Client: One glutamate on my target, an amidinotransferase from Bacillota, has arginines, a methionine and even another glutamate from my minibinder crowded around it.

The target sequence: MEITEELKMYVKDGTSTLKRVLTCPPTFLKKAAPINEISKLHPEPLNSELLASEYQRVLDAYEEAGVKVEKLTPDASMTNSIFARDFGGCVKEGYILGRFKKELRFPERKAYEDKMKELGIPKIAEVEDGYFEGGDFAFLRENVIAVGMLDRTDEKGFETIKKALEPLGYEVHPVPADPRYLHLDMCFNLVDENLAVAYLDGLPDDFKALLKRLEIEVIEVPENAIFHHGCNLESLGDHRVLSLKQNAEVNQKLREHGMDVIELDVVETLKAGGGPHCMTFPLARG

The starting binder: SKPTIAEYVEQLKSTQREIAAVARAPPSSSSPDFSPEERKRMLLRKLDRKMRGIANMFREKVAAMAASGDGSLRDSPSNKENAGEAERLIATL

Backbone model:
């Protein structure tokens, strides 16, 4: 009882100590139809044994970092549910339920909503018209949110987020960019207080001005880093970040900027289009 | 190639001197984008990250030397002395 109440913290920002995440095993991912630019490049069947071992490596990294892991039960109707980031956005008041653009992912919405109810985390809003996927939901600071408008979030989805959060004292900023990049988290992530990794040339001038106003330093990467998940990074807090072993150049830049880089050996899962940031939904950070 | 232990010590000292110099300097003229105080704060934050980055890479080098059975840290008086100095500089973070 008392321990459960101590774990009811929701998400304060994007870079404070991560304490609890929601995941889902990739049990049916090998059967997923391609729904993004990266997965369209990999028509061959995915290797289920390798997918399972990669998921276990991600779990082990979270447990080693002291992060409690909650799991959604996989189901054959939800081939892409390993990409738990995308069903919504979480703040300190609770969560906003998104609305997927691609039919393949529609069954995940109800399943994740039921799981959040089971976990006792309140739904503070939901997108009922248009689309919003959580890969587009980014903290820049406590109470400052950027919402990507690339392939999977439209103006109606954005307006729902804005209307839910602005009365609570949030700034909410739209970030239109090239739909080829899928989500904002493919081309931008905050990795530490006032430090981000981004392909800046692909982001709008208003967003660059916002980053400057917030004194956010940017480790710049080239466009091709997007398609190797070079920006798809998960802050663990306390100057720690989850990255991919093969992205040596980004990892070195992160270390030069004072980050403790935890390198994940994950390759097969990436062929489905999502990287480390896509694979978990934050439940507690603060 | 990767820095030696002595080179890490020099990087830490050089960065610490730079931090001290920036901290002592009066704020410069404002720019169109930032006040002098904002610019100074941003520069100090950037240098602090740089110090932490050097510390991380130094600690990785020491761990790699220990894991490989390389005795040069233990057996070289200058490496031993420099490693001790690096740890003292890092402790000020």
């Amino acid at each position: 009882m008392e321990i459960t109440e101590e774990l009811k913290m929701y998400v304060k920002d994007g870079t404070s100590t991560l304490k609890r995440v929601l995941t889902c095993p990739p049990t049916f991912l090998k059967k997923a139809a391609p729904i993004n630019e990266i997965s369209k490049l990999h028509p061959e069947p995915l290797n289920s044994e390798l997918l399972a071992s990669e998921y276990q490596r991600v779990l082990d990294a979270y447990e080693e970092a002291g992060v409690k892991v909650e799991k959604l039960t996989p189901d054959a109707s939800m081939t892409n549910s390993i990409f738990a980031r995308d069903f919504g956005g979480c703040v300190k008041e609770g969560y906003i339920l998104g609305r997927f653009k691609k039919e393949l992912r529609f069954p995940e919405r109800k399943a994740y909503e039921d799981k959040m109810k089971e976990l006792g985390i309140p739904k503070i809003a939901e997108v009922e018209d248009g689309y919003f996927e959580g890969g587009d939901f980014a903290f820049l600071r406590e109470n400052v949110i950027a919402v990507g408008m690339l392939d999977r979030t439209d103006e109606k989805g954005f307006e729902t987020i804005k209307k839910a959060l602005e009365p609570l004292g949030y700034e909410v900023h739209p970030v239109p960019a090239d739909p080829r990049y899928l989500h904002l988290d493919m081309c931008f992530n905050l990795v530490d207080e006032n430090l981000a990794v981004a392909y800046l040339d692909g982001l709008p001038d208003d967003f660059k001005a916002l980053l400057k106003r917030l004194e956010i330093e940017v480790i710049e990467v080239p466009e091709n880093a997007i398609f190797h998940h070079g920006c798809n990074l998960e802050s663990l807090g306390d100057h720690r970040v989850l990255s991919l072993k093969q992205n040596a150049e980004v990892n070195q830049k992160l270390r030069e900027h004072g980050m403790d880089v935890i390198e994940l050996d994950v390759v097969e899962t990436l062929k489905a289009g999502g990287g480390p940031h896509c694979m978990t939904f934050p439940l507690a950070r603060g | 190639s990767k820095p030696t232990i002595a080179e890490y010590v020099e990087q830490l000292k050089s960065t610490q001197r730079e931090i001290a110099a920036v901290a002592r300097a009066p704020p410069s003229s404002s720019s169109p984008d930032f006040s002098p105080e904002e610019r100074k704060r941003m520069l100090l934050r950037k240098l602090d990250r740089k110090m932490r980055g050097i510390a991380n890479m130094f600690r990785e080098k020491v761990a790699a030397m220990a894991a490989s059975g390389d005795g040069s840290l233990r057996d070289s008086p200058s490496n031993k002395e420099n490693a001790g100095e690096a740890e003292r500089l890092i402790a000020t973070l």

Consultant: That is Glu215, in a target loop facing the binder's second helix. Every structure and outcome I describe is computed rather than measured, so real binding may differ.

Client: On that helix, Asn56 hydrogen-bonds to the backbone of target Gly258 and Met259. How is binding affected by Asn56Lys?

Consultant: Negatively, the prediction says. The mutant has no reliable placement on the target. Lysine is probably a poor substitute for a short amide that reaches the backbone.

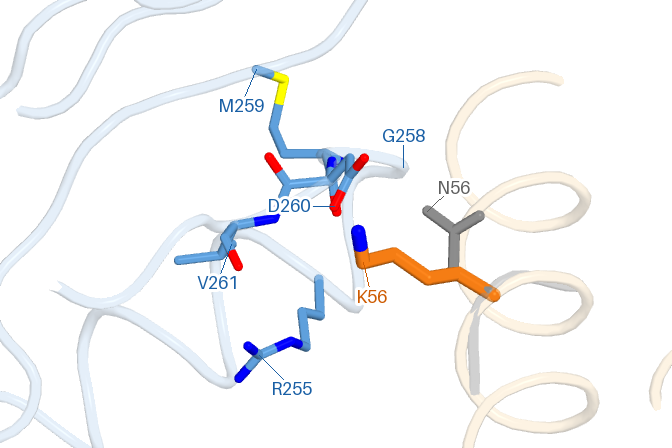
Asn56Lys is laid onto the earlier design's pose near target Arg255, Gly258 and Met259, with the old side chain gray, the new one orange and target residues blue. Here and below, any dashes link polar atoms that lie close in one sampled model; only those that persist from model to model count as bonds in the text.

Client: Arg39, also on helix 2, has no lasting contact with the target. How does Arg39Gln change binding?

Consultant: It boosts predicted binding, making this the best design so far. Gln39 finds no steady partner either, so the effect may be indirect. Binder Asn56 and Met57 gain contacts with target Arg255, while binder Lys46 eases away from target Glu217.

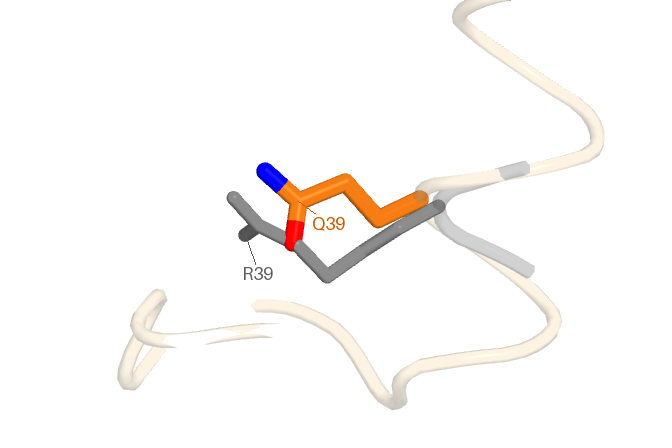
Arg39Gln is shown with no target residue close enough to draw.

Client: So Lys46 on helix 2 now only grazes target Glu217. Is Lys46Tyr a gain, a loss or neutral?

Consultant: A large predicted loss. No convincing bound arrangement emerges. A bulky, uncharged ring may suit that acidic neighbor much less than a flexible, positive lysine.

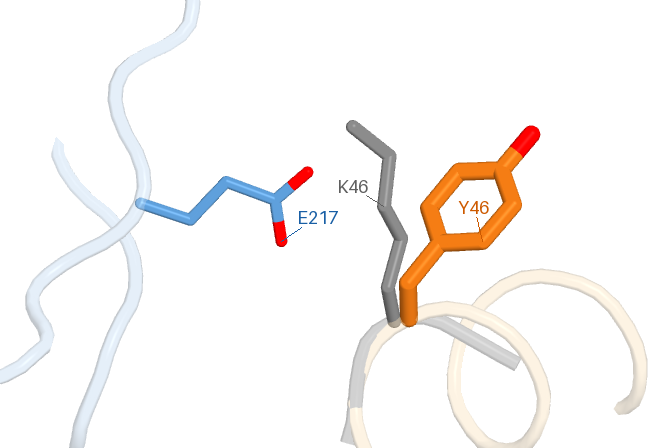
Lys46Tyr is shown beside target Glu217.

Client: Phe58 on helix 2 lacks a steady target partner. If we introduce Phe58Leu, should we expect improvement?

Consultant: Yes, improvement is expected, and the replacement is carried forward. Leu58 also stays off the target, but binder Arg52 gains a hydrogen bond to the backbone of target Gly258. Perhaps the smaller side chain lets the helix settle differently.

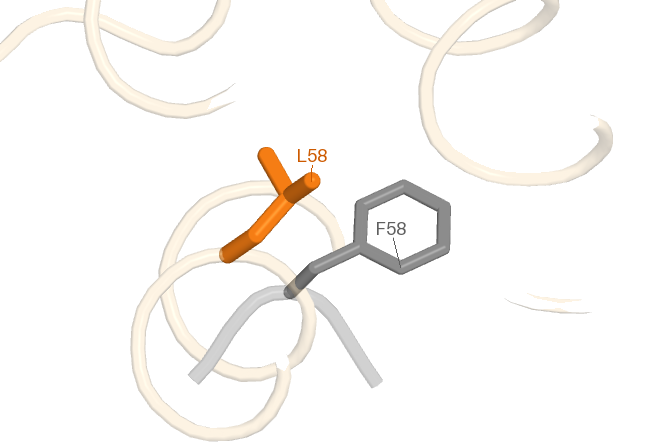
Phe58Leu is shown with no target residue in drawing range.

Client: Binder Asn56 now rests against target Arg255 and bonds to its backbone and that of Met259. After Asn56Glu, does the binder attach better?

Consultant: No, it is predicted to attach far less well, with no trustworthy pose. Glutamate is longer and cannot donate hydrogen bonds as the amide does, which probably matters opposite backbone carbonyls.

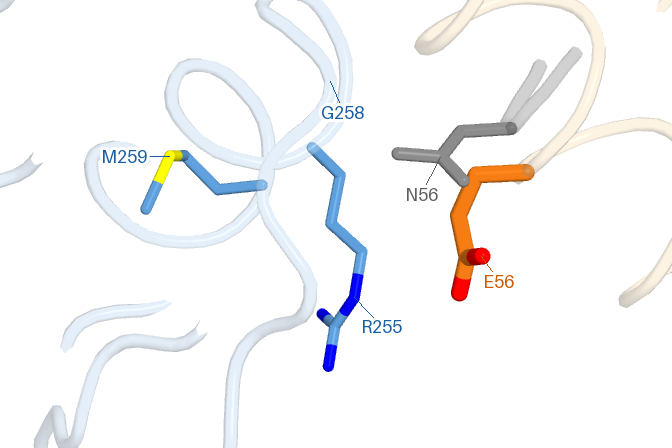
Asn56Glu is shown with target Arg255, Gly258 and Met259.

Client: Arg45 on helix 2 lies against target Glu193 and forms a salt bridge with it. Does Arg45His improve binding?

Consultant: Yes, according to the prediction, and this mutant becomes the best design so far. His45 still lies against Glu193 and hydrogen-bonds to target Asp192. Binder Phe34 and Glu38 pick up target Arg141, although binder Arg52 loses its bonds to Asp192 and Gly258. The compact ring may seat the helix better along this acidic stretch.

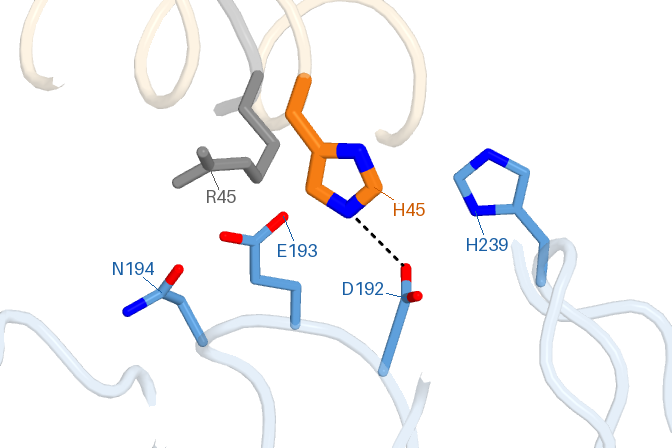
Arg45His is shown with target Asp192, Glu193, Asn194 and His239.

Client: In that design, binder Gln39 hydrogen-bonds to target Glu215. How is binding affected by going back, with Gln39Arg?

Consultant: It isn't, really, in the prediction. Arg39 forms a salt bridge with Glu215 to no clear benefit, so glutamine's earlier advantage seems to depend on the surrounding design. Gln39 stays.

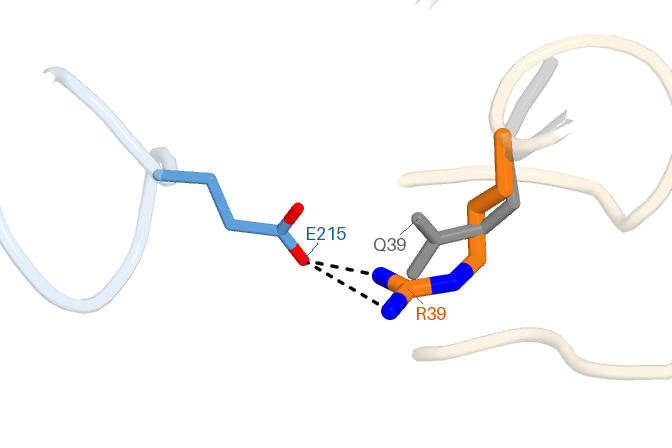
Gln39Arg is shown beside target Glu215.

Client: Glu60 on helix 2 hydrogen-bonds to target Gln252. Briefly, what does Glu60Trp do?

Consultant: It sharply erodes predicted binding. Tryptophan finds no lasting contact, so it apparently gives up a polar bond and offers only bulk in return.

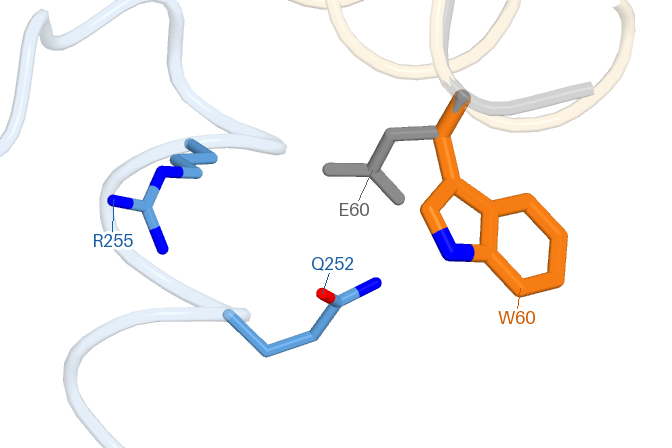
Glu60Trp is shown with target Gln252 and Arg255.

Client: Phe34, in a binder loop, nestles against target Arg141, Leu214 and Glu215. How would you label Phe34Ser?

Consultant: A predicted loss. Serine holds none of those contacts, and binder Glu38 loses its salt bridge to Arg141. A small hydroxyl group probably cannot span the surface that the ring covers.

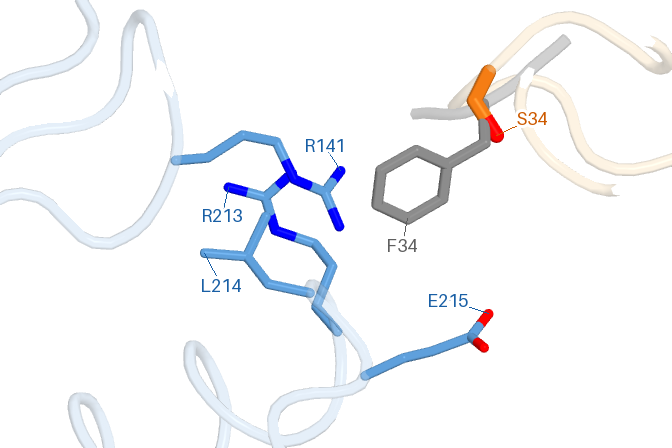
Phe34Ser is shown with target Arg141, Arg213, Leu214 and Glu215.

Client: Arg49 on helix 2 forms salt bridges with target Asp192 and Glu217, bonds to the Glu193 backbone, and touches Leu195, His257 and Gly258. Should we expect Arg49Tyr to improve the binder?

Consultant: No, expect a steep decline. Tyrosine hydrogen-bonds to Asp192 and touches target His239, Gly258 and Met259, but the salt bridges and the backbone bond are gone. This acidic site likely needs arginine's charge and reach.

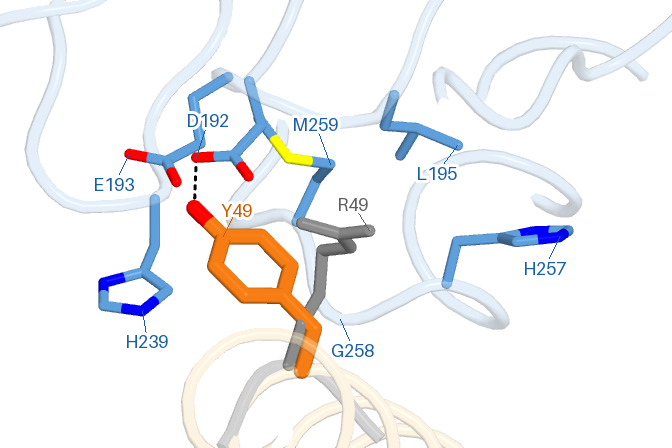
Arg49Tyr is shown with target residues including Asp192, Glu193, His239 and Gly258.

Client: Returning to binder Glu60 and its bond to target Gln252, does the binder attach better after Glu60Tyr?

Consultant: No, it attaches less well in the model. Tyrosine leans on target Arg255 instead. Both aromatic replacements lose the Gln252 bond, and this new packing may be why tyrosine costs less than tryptophan.

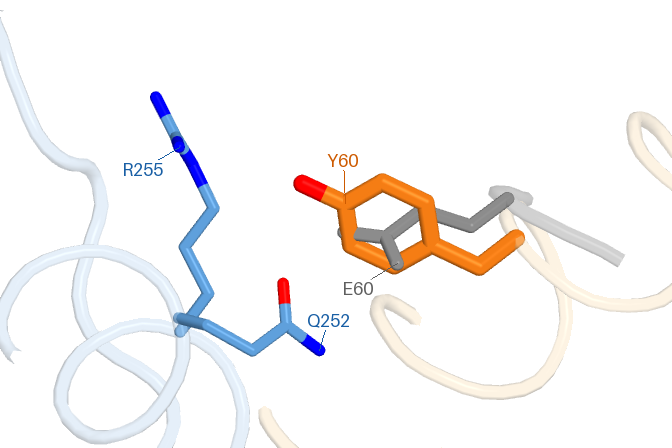
Glu60Tyr is shown with target Gln252 and Arg255.

Client: Val9, on the binder's first helix, makes no regular target contact. Does Val9Ile improve binding?

Consultant: No, it is predicted to be roughly neutral, and valine stays. Isoleucine makes no regular contact either, and such a conservative change away from the interface probably disturbs little.

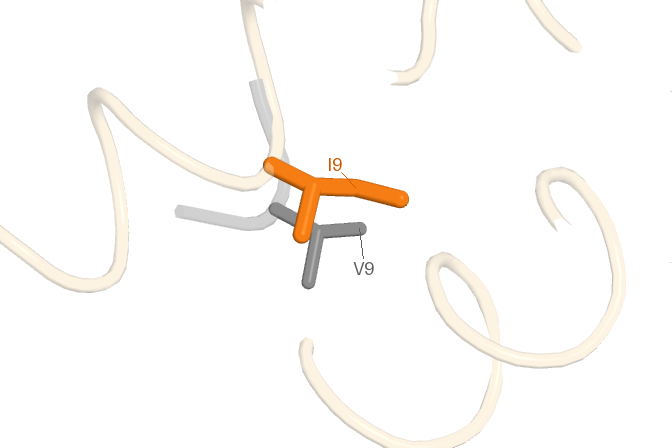
Val9Ile is shown with no target residue near enough to include.

Client: Binder Asn56 still bonds to the backbone of target Arg255 and Met259. How is binding affected by Asn56Gly?

Consultant: Negatively, as modelled. Glycine loses those bonds, and binder Glu60 lets go of target Gln252. With lysine, glutamate and glycine all falling short, the amide itself seems to be what counts.

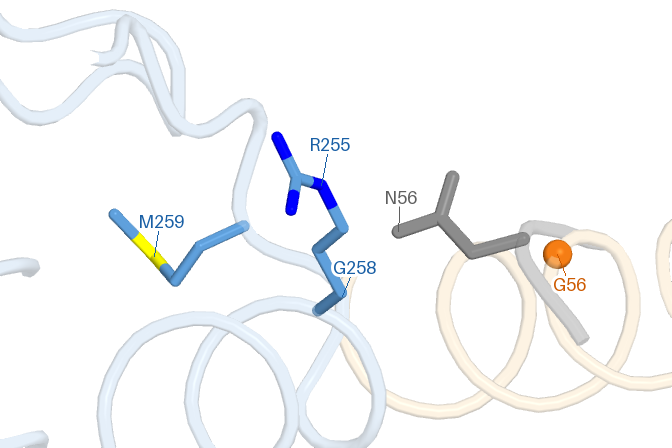
Asn56Gly is shown with target Arg255, Gly258 and Met259.

Client: Asp48 on helix 2 hydrogen-bonds to target His239. In short, how does Asp48Ser change binding?

Consultant: It leaves predicted binding about as is, so Asp48 remains. Serine has no steady partner and binder His45 loses its bond to target Asp192, but binder Arg52 regains one to target Gly258, which may compensate.

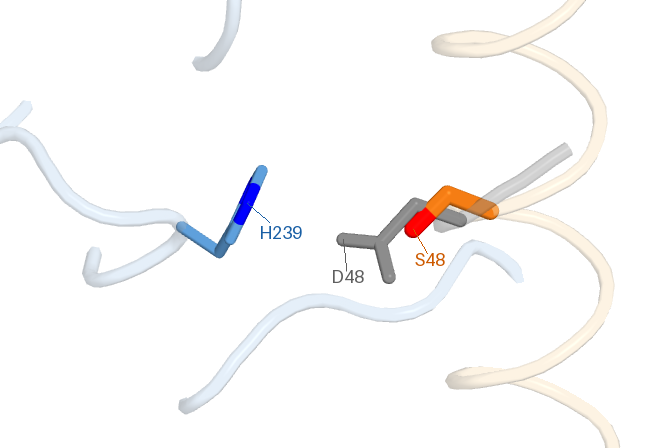
Asp48Ser is shown beside target His239.

Client: Met42 on helix 2 sits against target Glu215. Gain, loss or neutral for Met42Arg?

Consultant: Neutral, by prediction, and methionine stays. Arginine forms a salt bridge with Glu215 and hydrogen-bonds to target Asn194 and the Leu214 backbone, while binder Phe34 slips off Glu215. That slip, or the cost of stripping water from charged groups, may cancel the new bonds.

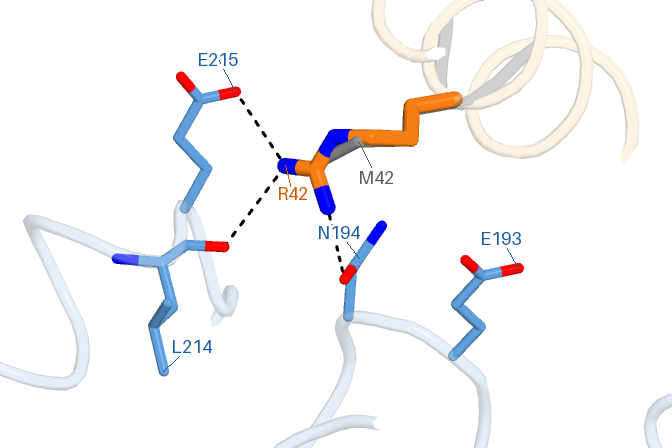
Met42Arg is shown with target Glu193, Asn194, Leu214 and Glu215.

Client: Met57 on helix 2 lies across target Arg255 and Glu256. If we introduce Met57Trp, should the binder improve?

Consultant: No, expect a decline. Tryptophan keeps neither contact. Flexible methionine can probably follow this helical surface in a way that a rigid ring system cannot.

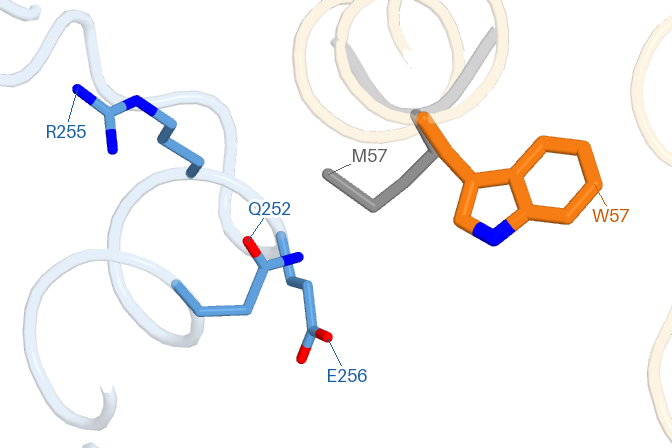
Met57Trp is shown with target Gln252, Arg255 and Glu256.

Client: Glu38 on helix 2 forms a salt bridge with target Arg141. Does Glu38Trp improve binding?

Consultant: No, it makes predicted binding worse. Tryptophan only brushes Arg141 and Glu215, and binder Asp33 loses its salt bridge to target Arg213. Binder Met42 and His45 add contacts around target Glu193, but these apparently do not repay the lost charge pairs.

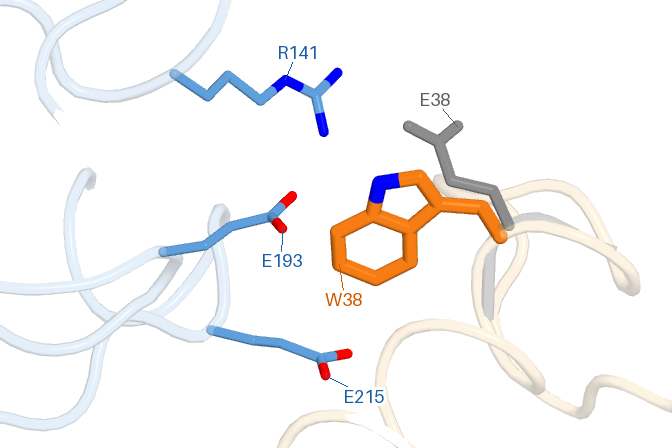
Glu38Trp is shown with target Arg141, Glu193 and Glu215.

Client: Which design comes out best overall?

Consultant: The one carrying Arg39Gln, Phe58Leu and Arg45His. It is predicted to bind far better than the start, with a confidently modelled interface.

Its sequence: SKPTIAEYVEQLKSTQREIAAVARAPPSSSSPDFSPEEQKRMLLHKLDRKMRGIANMLREKVAAMAASGDGSLRDSPSNKENAGEAERLIATL

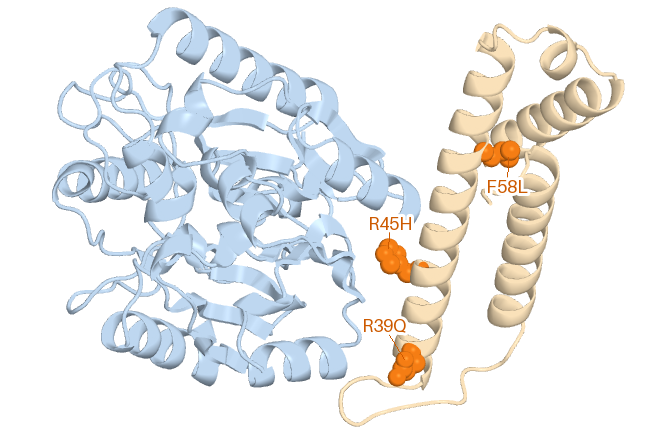
The whole final complex is shown with the target pale blue, the binder pale orange and the side chains that differ from the start as orange spheres.

Client: What does this target want from a binder?

Consultant: The predictions favor a largely polar helix with charges matched to the target's. In the middle, they favor Arg49 reaching target Asp192 and Glu217, lysine at 46 nearby, and histidine over arginine at 45.

Toward the target helix bearing Gln252 and Arg255, they favor the binder's short Asn56 amide for backbone bonds, flexible Met57 for packing and Glu60 for a hydrogen bond. At the other end, they favor aromatic Phe34 and acidic Glu38 against target Arg141. Binder Leu58 seems to help indirectly, while positions 9, 39, 42 and 48 tolerate the alternatives tried in the final design.

They argue against putting aromatic rings at binder positions 38, 46, 49, 57 or 60, shrinking Phe34 to serine, or trading Asn56 for a charged residue or glycine. Extra salt bridges to target Glu215, however prominent it looks, bring no clear predicted gain.